# Minibinder design against a Chloroflexota pyridoxamine 5'-phosphate oxidase domain protein

The target is the pyridoxamine 5'-phosphate oxidase N-terminal domain-containing protein from a Chloroflexota bacterium.

Target sequence: MAANGILLLGTIRADGWPRISPCETYVVDGELLLGMMWQSKKALDLLRDPRITIATVQVDREPKVGDLKLYGSVADVPEPDRRQAYSDVLNAAISWRPKEPYHLFSVDVERAGFISFGDDKKLLRWSVERGVEVLRHPDAAGEG

Starting binder sequence: MKRRRVFTKQYRRDLAEFLRLLAKYGLSSRNERKMIESAEREGASEADLRELRELFREAREAAR

A model of the two together, with the target as the first chain:
């Protein structure tokens, strides 16, 4: 299974409107890293306001696969060793290395949500404030 | 219907799926710590916390 390469990002424009952009993403040492072209609009959004929403898109039609949303903030990744590790992961995945300059951010997840659309419809959420919640609608499959 | 969450078998399965998906897109030690702390605040038992830590370990292994 290849690493997940593209997710949708929600960033905050200077005027406060949301921006939704695709972004190549890779997991390096257990961290989600976001590589972006130098001075791209989404990167400039994040430099101004590091809050970010990240969404997966369901690619399978199987009932158990749902949508995951992450909410958090980004931090710049300036360290040469960390940038080299990202470059190595990209090269292994797509036989290409980014050339400097480019933006590289790490994501600190503060909230997460998962919603399933299958027969057993459910919503799971986590946040620091409320912990883990499992929400089930009365019309979902009954508990066995 | 209390705020206390109990680790039923179904809840464990749902949580395992959730963690597996999170690990696929990045699940840091900081995130694990935050989730453990949240469970403690909601009254999770020591046994439940032990199970939660195991689920994190399993999710990271599955994501490799």
């Amino acid at each position: 299974m290849a690493a997940n390469g593209i997710l949708l990002l929600g960033t905050i424009r200077a005027d406060g409107w949301p921006r939704i952009s695709p972004c190549e993403t890779y997991v390096v040492d257990g961290e989600l890293l976001l590589g972006m072209m130098w001075q791209s609009k989404k990167a400039l959004d994040l430099l101004r306001d590091p809050r970010i929403t990240i969404a997966t898109v369901q690619v399978d039609r199987e009932p158990k696969v749902g949508d995951l949303k992450l909410y958090g903030s980004v931090a710049d990744v300036p360290e040469p060793d960390r940038r080299q590790a990202y470059s190595d992961v990209l090269n292994a995945a797509i036989s290409w290395r980014p050339k400097e300059p480019y933006h590289l951010f790490s994501v600190d997840v503060e909230r997460a949500g998962f919603i399933s659309f299958g027969d057993d419809k459910k919503l799971l959420r986590w946040s620091v404030e409320r912990g883990v919640e499992v929400l089930r609608h009365p019309d979902a499959a009954g508990e066995g | 219907m209390k705020r206390r969450r109990v680790f039923t078998k179904q809840y464990r399965r749902d949580l395992a799926e959730f963690l597996r998906l999170l690990a696929k897109y990045g699940l840091s030690s900081r995130n694990e710590r935050k989730m453990i702390e949240s469970a403690e605040r909601e009254g999770a038992s020591e046994a439940d916390l032990r199970e939660l830590r195991e689920l994190f370990r399993e999710a990271r292994e599955a994501a490799r």

All structures and binding outcomes described here are computed predictions, and none is an experimental measurement.

## Helix 1 and the target's strands

Trial 1 makes the substitution F18R in the binder's helix 1, and the design ranks lower than the start. Phe18 lies against target Leu68, Ala112, Phe114, Leu124 and Trp126, a broad hydrophobic patch. With arginine, the binder cannot be placed reliably on the target. A likely reason is that the patch suits an aromatic ring and offers little to offset a buried charge. The starting design remains the running best.

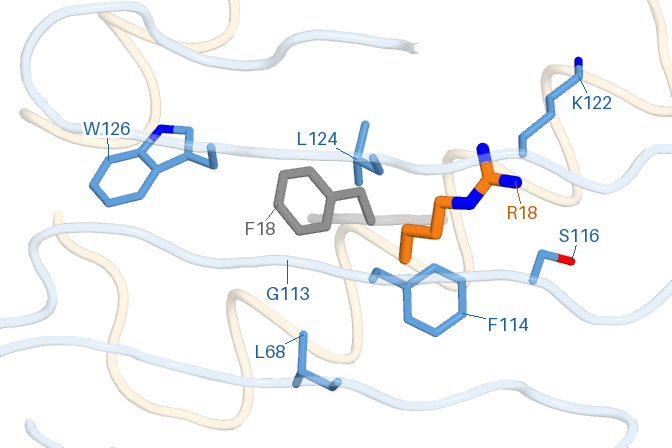
F18R is shown with the old side chain in gray, the new one in orange and target residues, including Leu68, Phe114, Leu124 and Trp126, in blue. Only one of the repeated predictions is pictured each time, with dashes for its possible hydrogen bonds; the discussion ignores those that don't recur across predictions.

Trial 2, L22D, also ranks lower. Binder Leu22, one turn further along the helix, rests on target Leu68, while the aspartate variant has no dependable predicted position. A short, charged side chain probably pays too much for shedding water against this nonpolar surface. Leu22 stays.

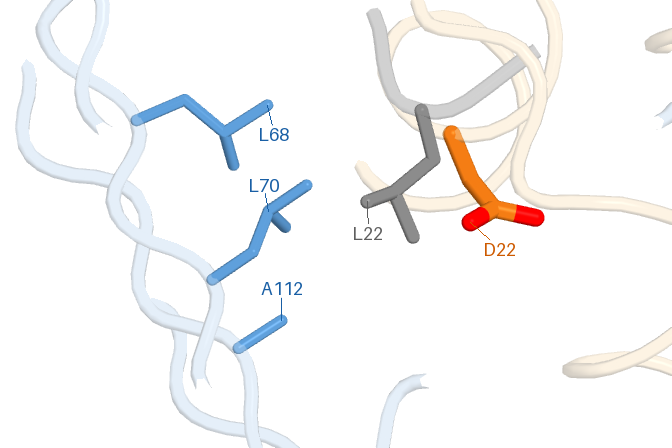
L22D is shown beside target Leu68, Leu70 and Ala112.

With L21E in trial 3, the design ranks far higher and becomes the running best. Binder Leu21 touches target Phe114, and Glu21 does too, presumably through its methylene groups while the carboxylate stays near water.

Elsewhere on helix 1, Gln10 now meets target Arg136, Tyr11 hydrogen-bonds to the backbone of target Val132, and Asp14 reaches target Val134. In exchange, Asp14 loses its salt bridge to target Lys122, and Phe18 leaves target Leu68. The unchanged local contact does not explain the gain, which may come from the helix settling differently. Glu21 is carried forward.

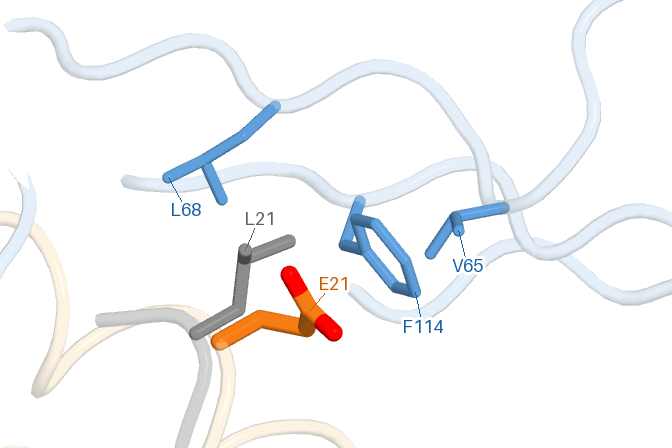
L21E appears with target Val65, Leu68 and Phe114.

Trial 4 introduces Y11R, which ranks lower than the running best and is dropped. Binder Tyr11 hydrogen-bonds to the backbone of target Val132 and leans on target Val134. Arginine keeps the bond but loses the packing, and binder Ser38 loses its hydrogen bond to target Trp126. The ring's fit against the valine seems to add something that the backbone bond alone does not.

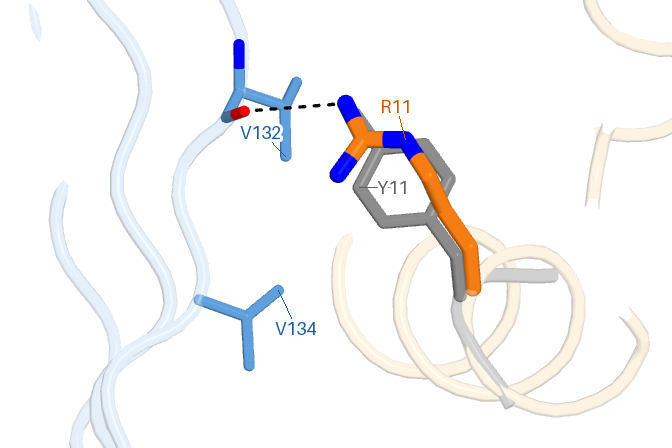
Y11R is drawn next to target Val132 and Val134.

## Helix 2 and the binder's C-terminus

The M35I design of trial 5 ranks lower, so Met35 stays in helix 2. Methionine and isoleucine both contact target Trp126. The losses are elsewhere: binder Lys24 and Ala63 give up backbone hydrogen bonds to target Ala3 and Ala2, respectively, and binder Tyr25 parts from Ala3. The branched side chain may shift the binder slightly, but the local contact offers no explanation.

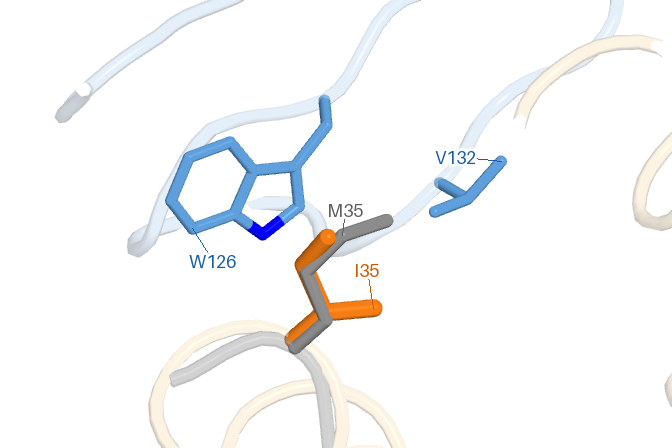
M35I is shown with target Trp126 and Val132.

In trial 6, R64M leaves the ranking about where it was and is not adopted. Arg64, in the binder's terminal loop, only grazes target Met1 and Ala2, and methionine only grazes Met1. With so little contact, the positive charge appears dispensable.

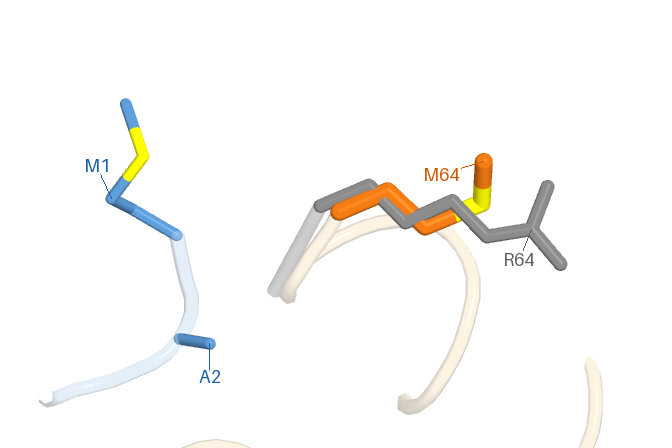
R64M is shown near target Met1 and Ala2.

Trial 7 makes A63S at the end of helix 3 and ranks about level with the running best. Binder Ala63 forms backbone hydrogen bonds with target Met1 and Ala2, and serine keeps the one to Met1. These bonds use main-chain atoms, which may be why another small residue is tolerated. Ala63 is retained.

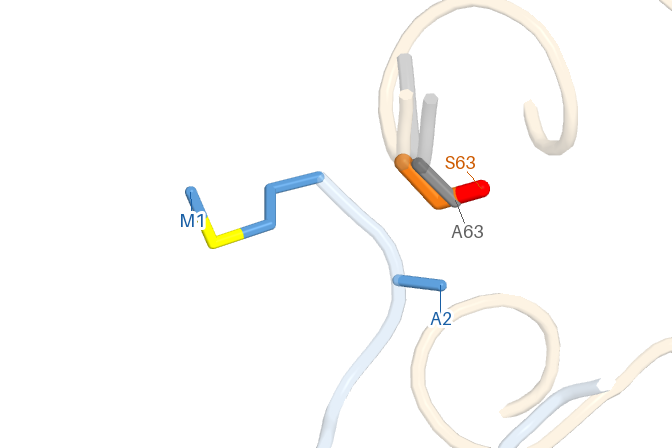
A63S appears alongside target Met1 and Ala2.

S38G, in trial 8, ranks far lower. From helix 2, Ser38 hydrogen-bonds to target Trp126 and to the backbone of target Val128. Glycine makes no lasting contact, and binder Asn31 also comes away from target Val109. Losing the hydroxyl probably removes a polar anchor, and glycine's flexibility may weaken the helix as well. The trial cannot separate these effects. Ser38 stays.

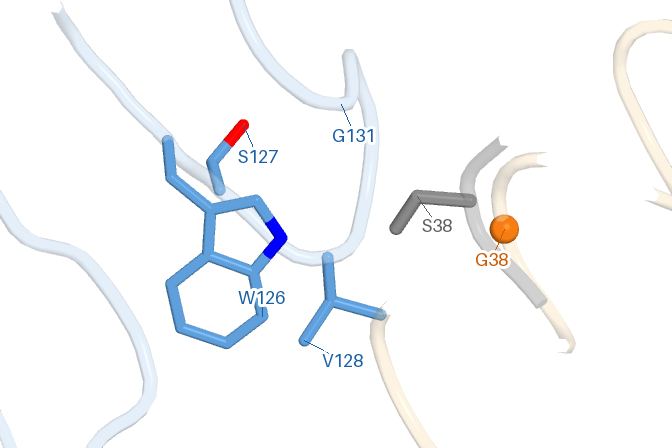
S38G is drawn with target Trp126, Ser127, Val128 and Gly131.

Trial 9 brings M35E, and this design too ranks far lower and is set aside. Binder Met35 lies against target Trp126, whereas the glutamate variant yields no trustworthy bound arrangement. Since isoleucine preserves that contact, the position seems to need a nonpolar side chain against the indole ring.

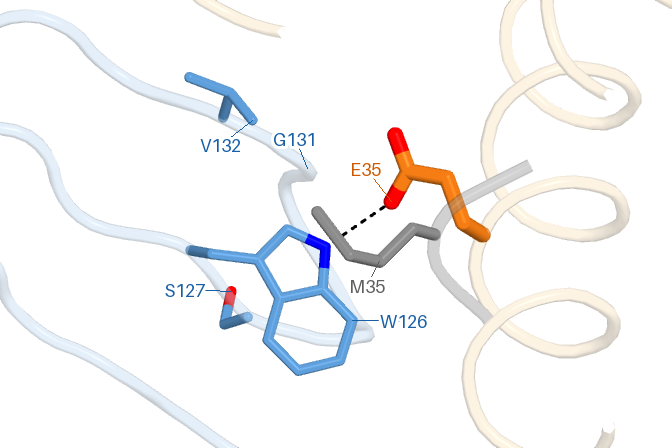
M35E is shown among target Trp126, Ser127, Gly131 and Val132.

## The early turns of helix 1 and the terminal loop

Trial 10 makes D14L, which ranks far lower. Binder Asp14 sits near the like charge of target Asp120, but it forms a salt bridge with target Arg136 and touches target Lys122, Leu124 and Val134. Leucine keeps that packing and adds target Phe114, at the cost of the salt bridge.

Further along the helix, Phe18 gains target Leu68 and Leu22 gains target Leu70. However, Gln10 loses target Arg136, and both the Tyr11 hydrogen bond and the Leu15 contact with target Val132 disappear. The charge pair plausibly holds this part of the helix in place, and the added hydrophobic contact does not appear to make up for it. Asp14 is kept.

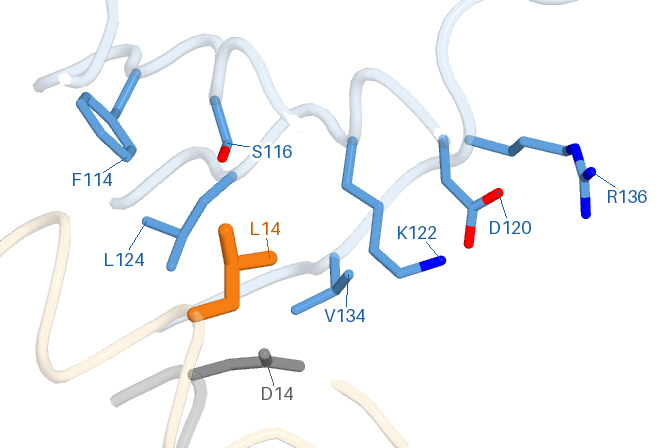
D14L is shown with target residues including Phe114, Asp120, Lys122 and Arg136.

In trial 11, the R64Y design ranks lower and is discarded. Tyrosine at the binder's terminus merely brushes target Met1, losing arginine's faint contact with target Ala2. Methionine does the same without a penalty, so the contacts do not explain this result.

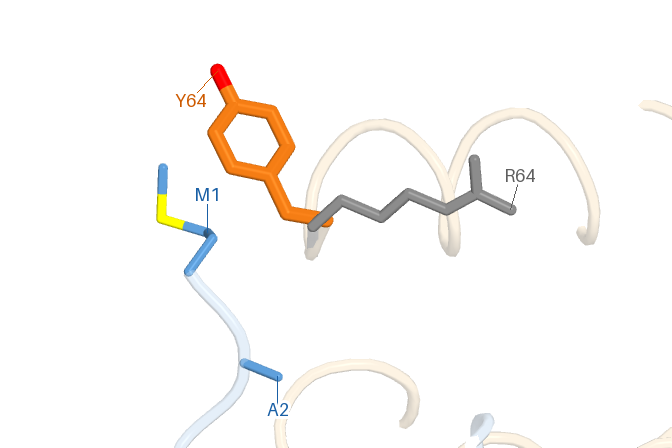
R64Y is drawn near target Met1 and Ala2.

Trial 12, Y11M, ranks lower as well. Methionine holds no steady contact, giving up tyrosine's bond to target Val132 and its packing against target Val134. Binder Phe18 also loses Val132, and binder Lys24 and Tyr25 lose target Ala3. Together with Y11R, this suggests that a flexible chain, charged or nonpolar, is a poor replacement for the ring. Tyr11 remains.

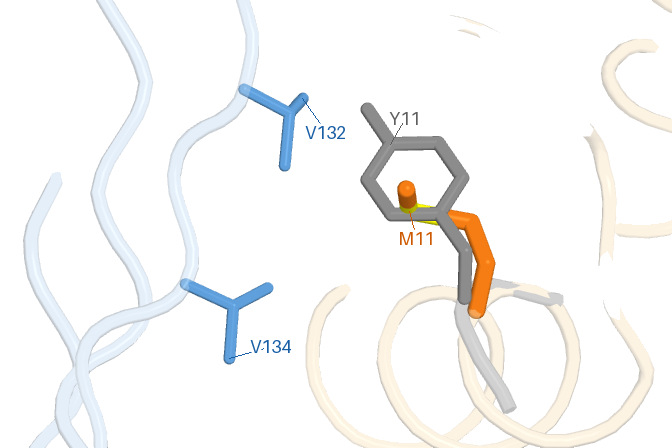
Y11M appears beside target Val132 and Val134.

## The hydrophobic surface around target Trp126 and Leu68

With N31L in trial 13, the design ranks higher and becomes the running best. Asn31, in the binder's helix 2, touches target Val109. Leucine keeps that contact and also reaches target Trp126. A nonpolar side chain of similar size probably suits these neighbors better than an amide, and leucine also favors a helix.

The gain comes even though binder Tyr11 and Ser38 lose their hydrogen bonds to the backbones of target Val132 and Val128, respectively, so neither bond seems essential. Leu31 is carried forward with Glu21.

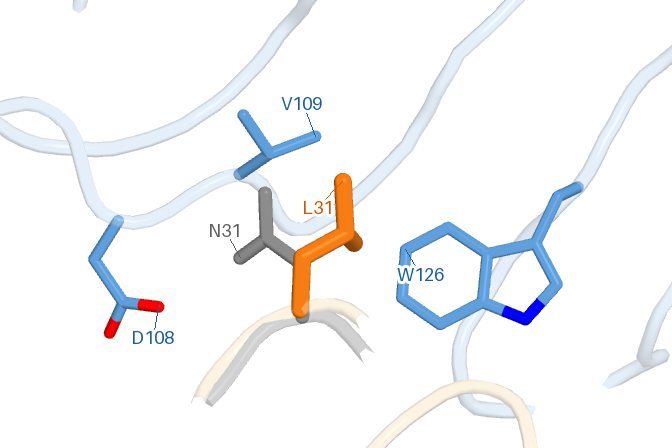
N31L is shown with target Asp108, Val109 and Trp126.

Trial 14 puts L22F into helix 1, and the result ranks far lower. Where leucine contacts target Leu68, phenylalanine also reaches target Leu70 and Ala112. Binder Ser28 gains contact with target Glu31, and binder Ser29 a backbone bond with target Gly30. But binder Phe18 loses target Ala112 and Arg125, and binder Lys24 loses its bond to target Ala3. The larger ring may crowd Phe18 out of part of its site. Leu22 stays.

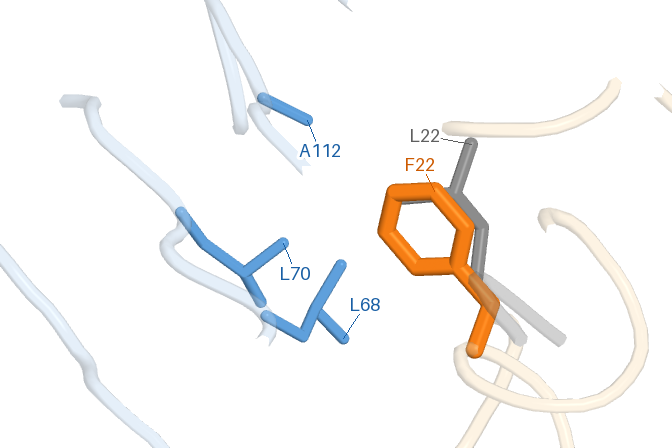
L22F is drawn against target Leu68, Leu70 and Ala112.

## Along target Trp126 to Val132

Trial 15, R5I, makes no clear difference to the ranking and is not kept. Arg5, in the binder's N-terminal loop, hydrogen-bonds to the backbone of target Val132, while isoleucine has no persistent contact. That bond appears to contribute little, perhaps because water can readily replace it.

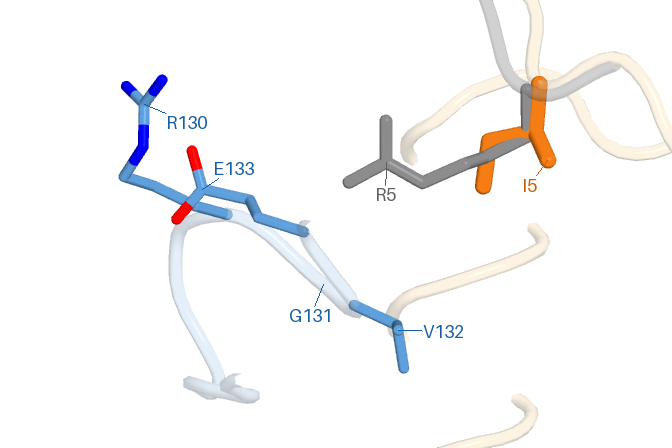
R5I is shown near target Arg130, Gly131, Val132 and Glu133.

Trial 16 repeats M35I, now with Leu31 present, and it ranks about the same as the running best. Isoleucine again keeps the contact with target Trp126, and binder Lys24 again loses its bond to target Ala3. This time binder Tyr11 regains its bond to target Val132, the backbone of binder Tyr25 bonds to target Thr25, and binder Ser28 meets target Glu31. These gains, or Leu31's own contact with Trp126, may offset the penalty seen in trial 5. Met35 is retained.

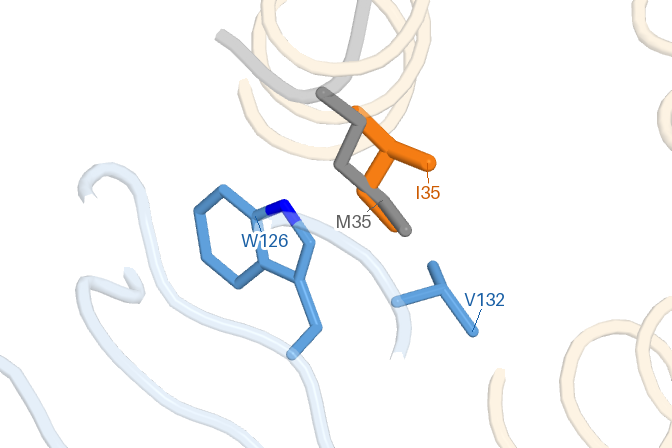
M35I appears next to target Trp126 and Val132.

The E42F design of trial 17 ranks about level and is not adopted. Glu42, in helix 2, scarcely reaches target Arg130, whereas phenylalanine lies across target Glu129, Arg130 and Gly131. Binder Tyr25, Ser28 and Ser29 gain contacts with target Thr25, Glu31 and Gly30, respectively. Meanwhile, binder Lys24 and Tyr25 lose target Ala3, and Ser38 loses its bond to target Trp126. The gains and losses may simply cancel.

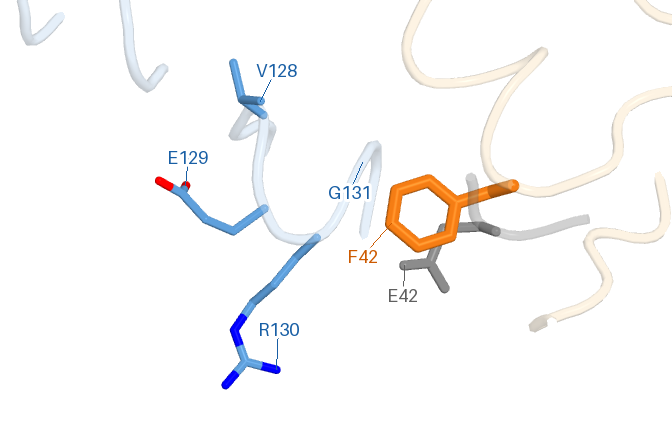
E42F is shown with target Val128, Glu129, Arg130 and Gly131.

In trial 18, E42Q likewise leaves the ranking essentially unchanged. Glutamine hydrogen-bonds to the backbone of target Glu129 and rests against target Arg130. Binder Tyr11, Tyr25 and Ser28 make the same gains as in trial 16, while binder Arg5 loses its bond to target Val132, and Lys24 and Tyr25 lose target Ala3. Added contact at position 42, polar or aromatic, seems to bring no net benefit, and Glu42 stays.

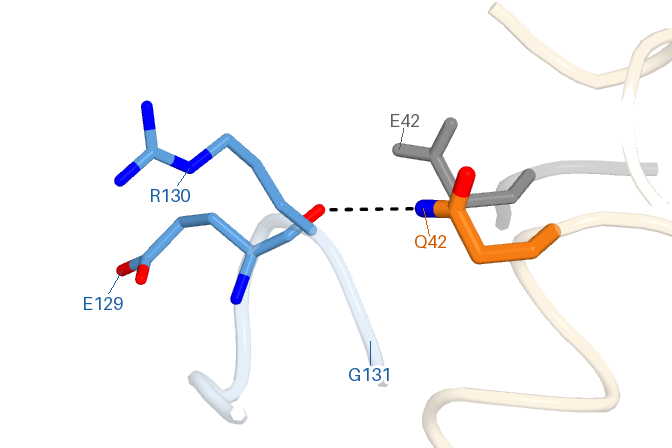
E42Q is drawn beside target Glu129, Arg130 and Gly131.

## The whole interface

The best design overall is that of trial 13, carrying L21E and N31L. It ranks far higher than the start, and its interface is predicted with confidence.

Final binder sequence: MKRRRVFTKQYRRDLAEFLRELAKYGLSSRLERKMIESAEREGASEADLRELRELFREAREAAR

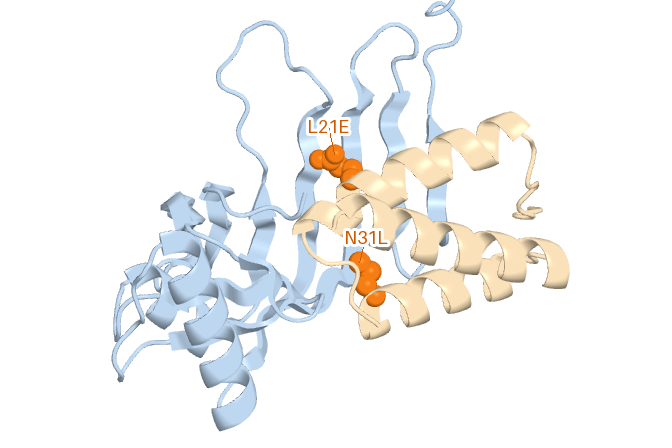
The final complex is shown with the target in pale blue, the binder in pale orange and the side chains changed by L21E and N31L as orange spheres.

The predictions favor a closely fitted nonpolar center. Binder Phe18 covers the patch around target Phe114, Leu124 and Trp126, and Leu22 meets target Leu68. Leu31 and Met35 lie against target Trp126, with isoleucine at 35 matching methionine only in the Leu31 design. Binder Leu15 and Tyr25 add packing but are untested.

Around that center, the predictions favor tyrosine at binder position 11 against target Val132 and Val134, aspartate at 14 paired with target Arg136, glutamate over leucine at 21 beside target Phe114, and serine at 38 hydrogen-bonded to target Trp126. Salt bridges from binder Glu17 to target Lys122, and from binder Arg30 and Lys34 to target Asp108, are also modelled, though no trial substitutes those residues.

The substitutions tried at binder positions 5, 42, 63 and 64 bring no gain. For predicted binding, the changes to avoid are a charge at 18, 22 or 35, a bulky ring at 22, a flexible chain in place of Tyr11, a hydrophobic replacement for Asp14, glycine at 38 and, for reasons the contacts leave unclear, tyrosine at 64.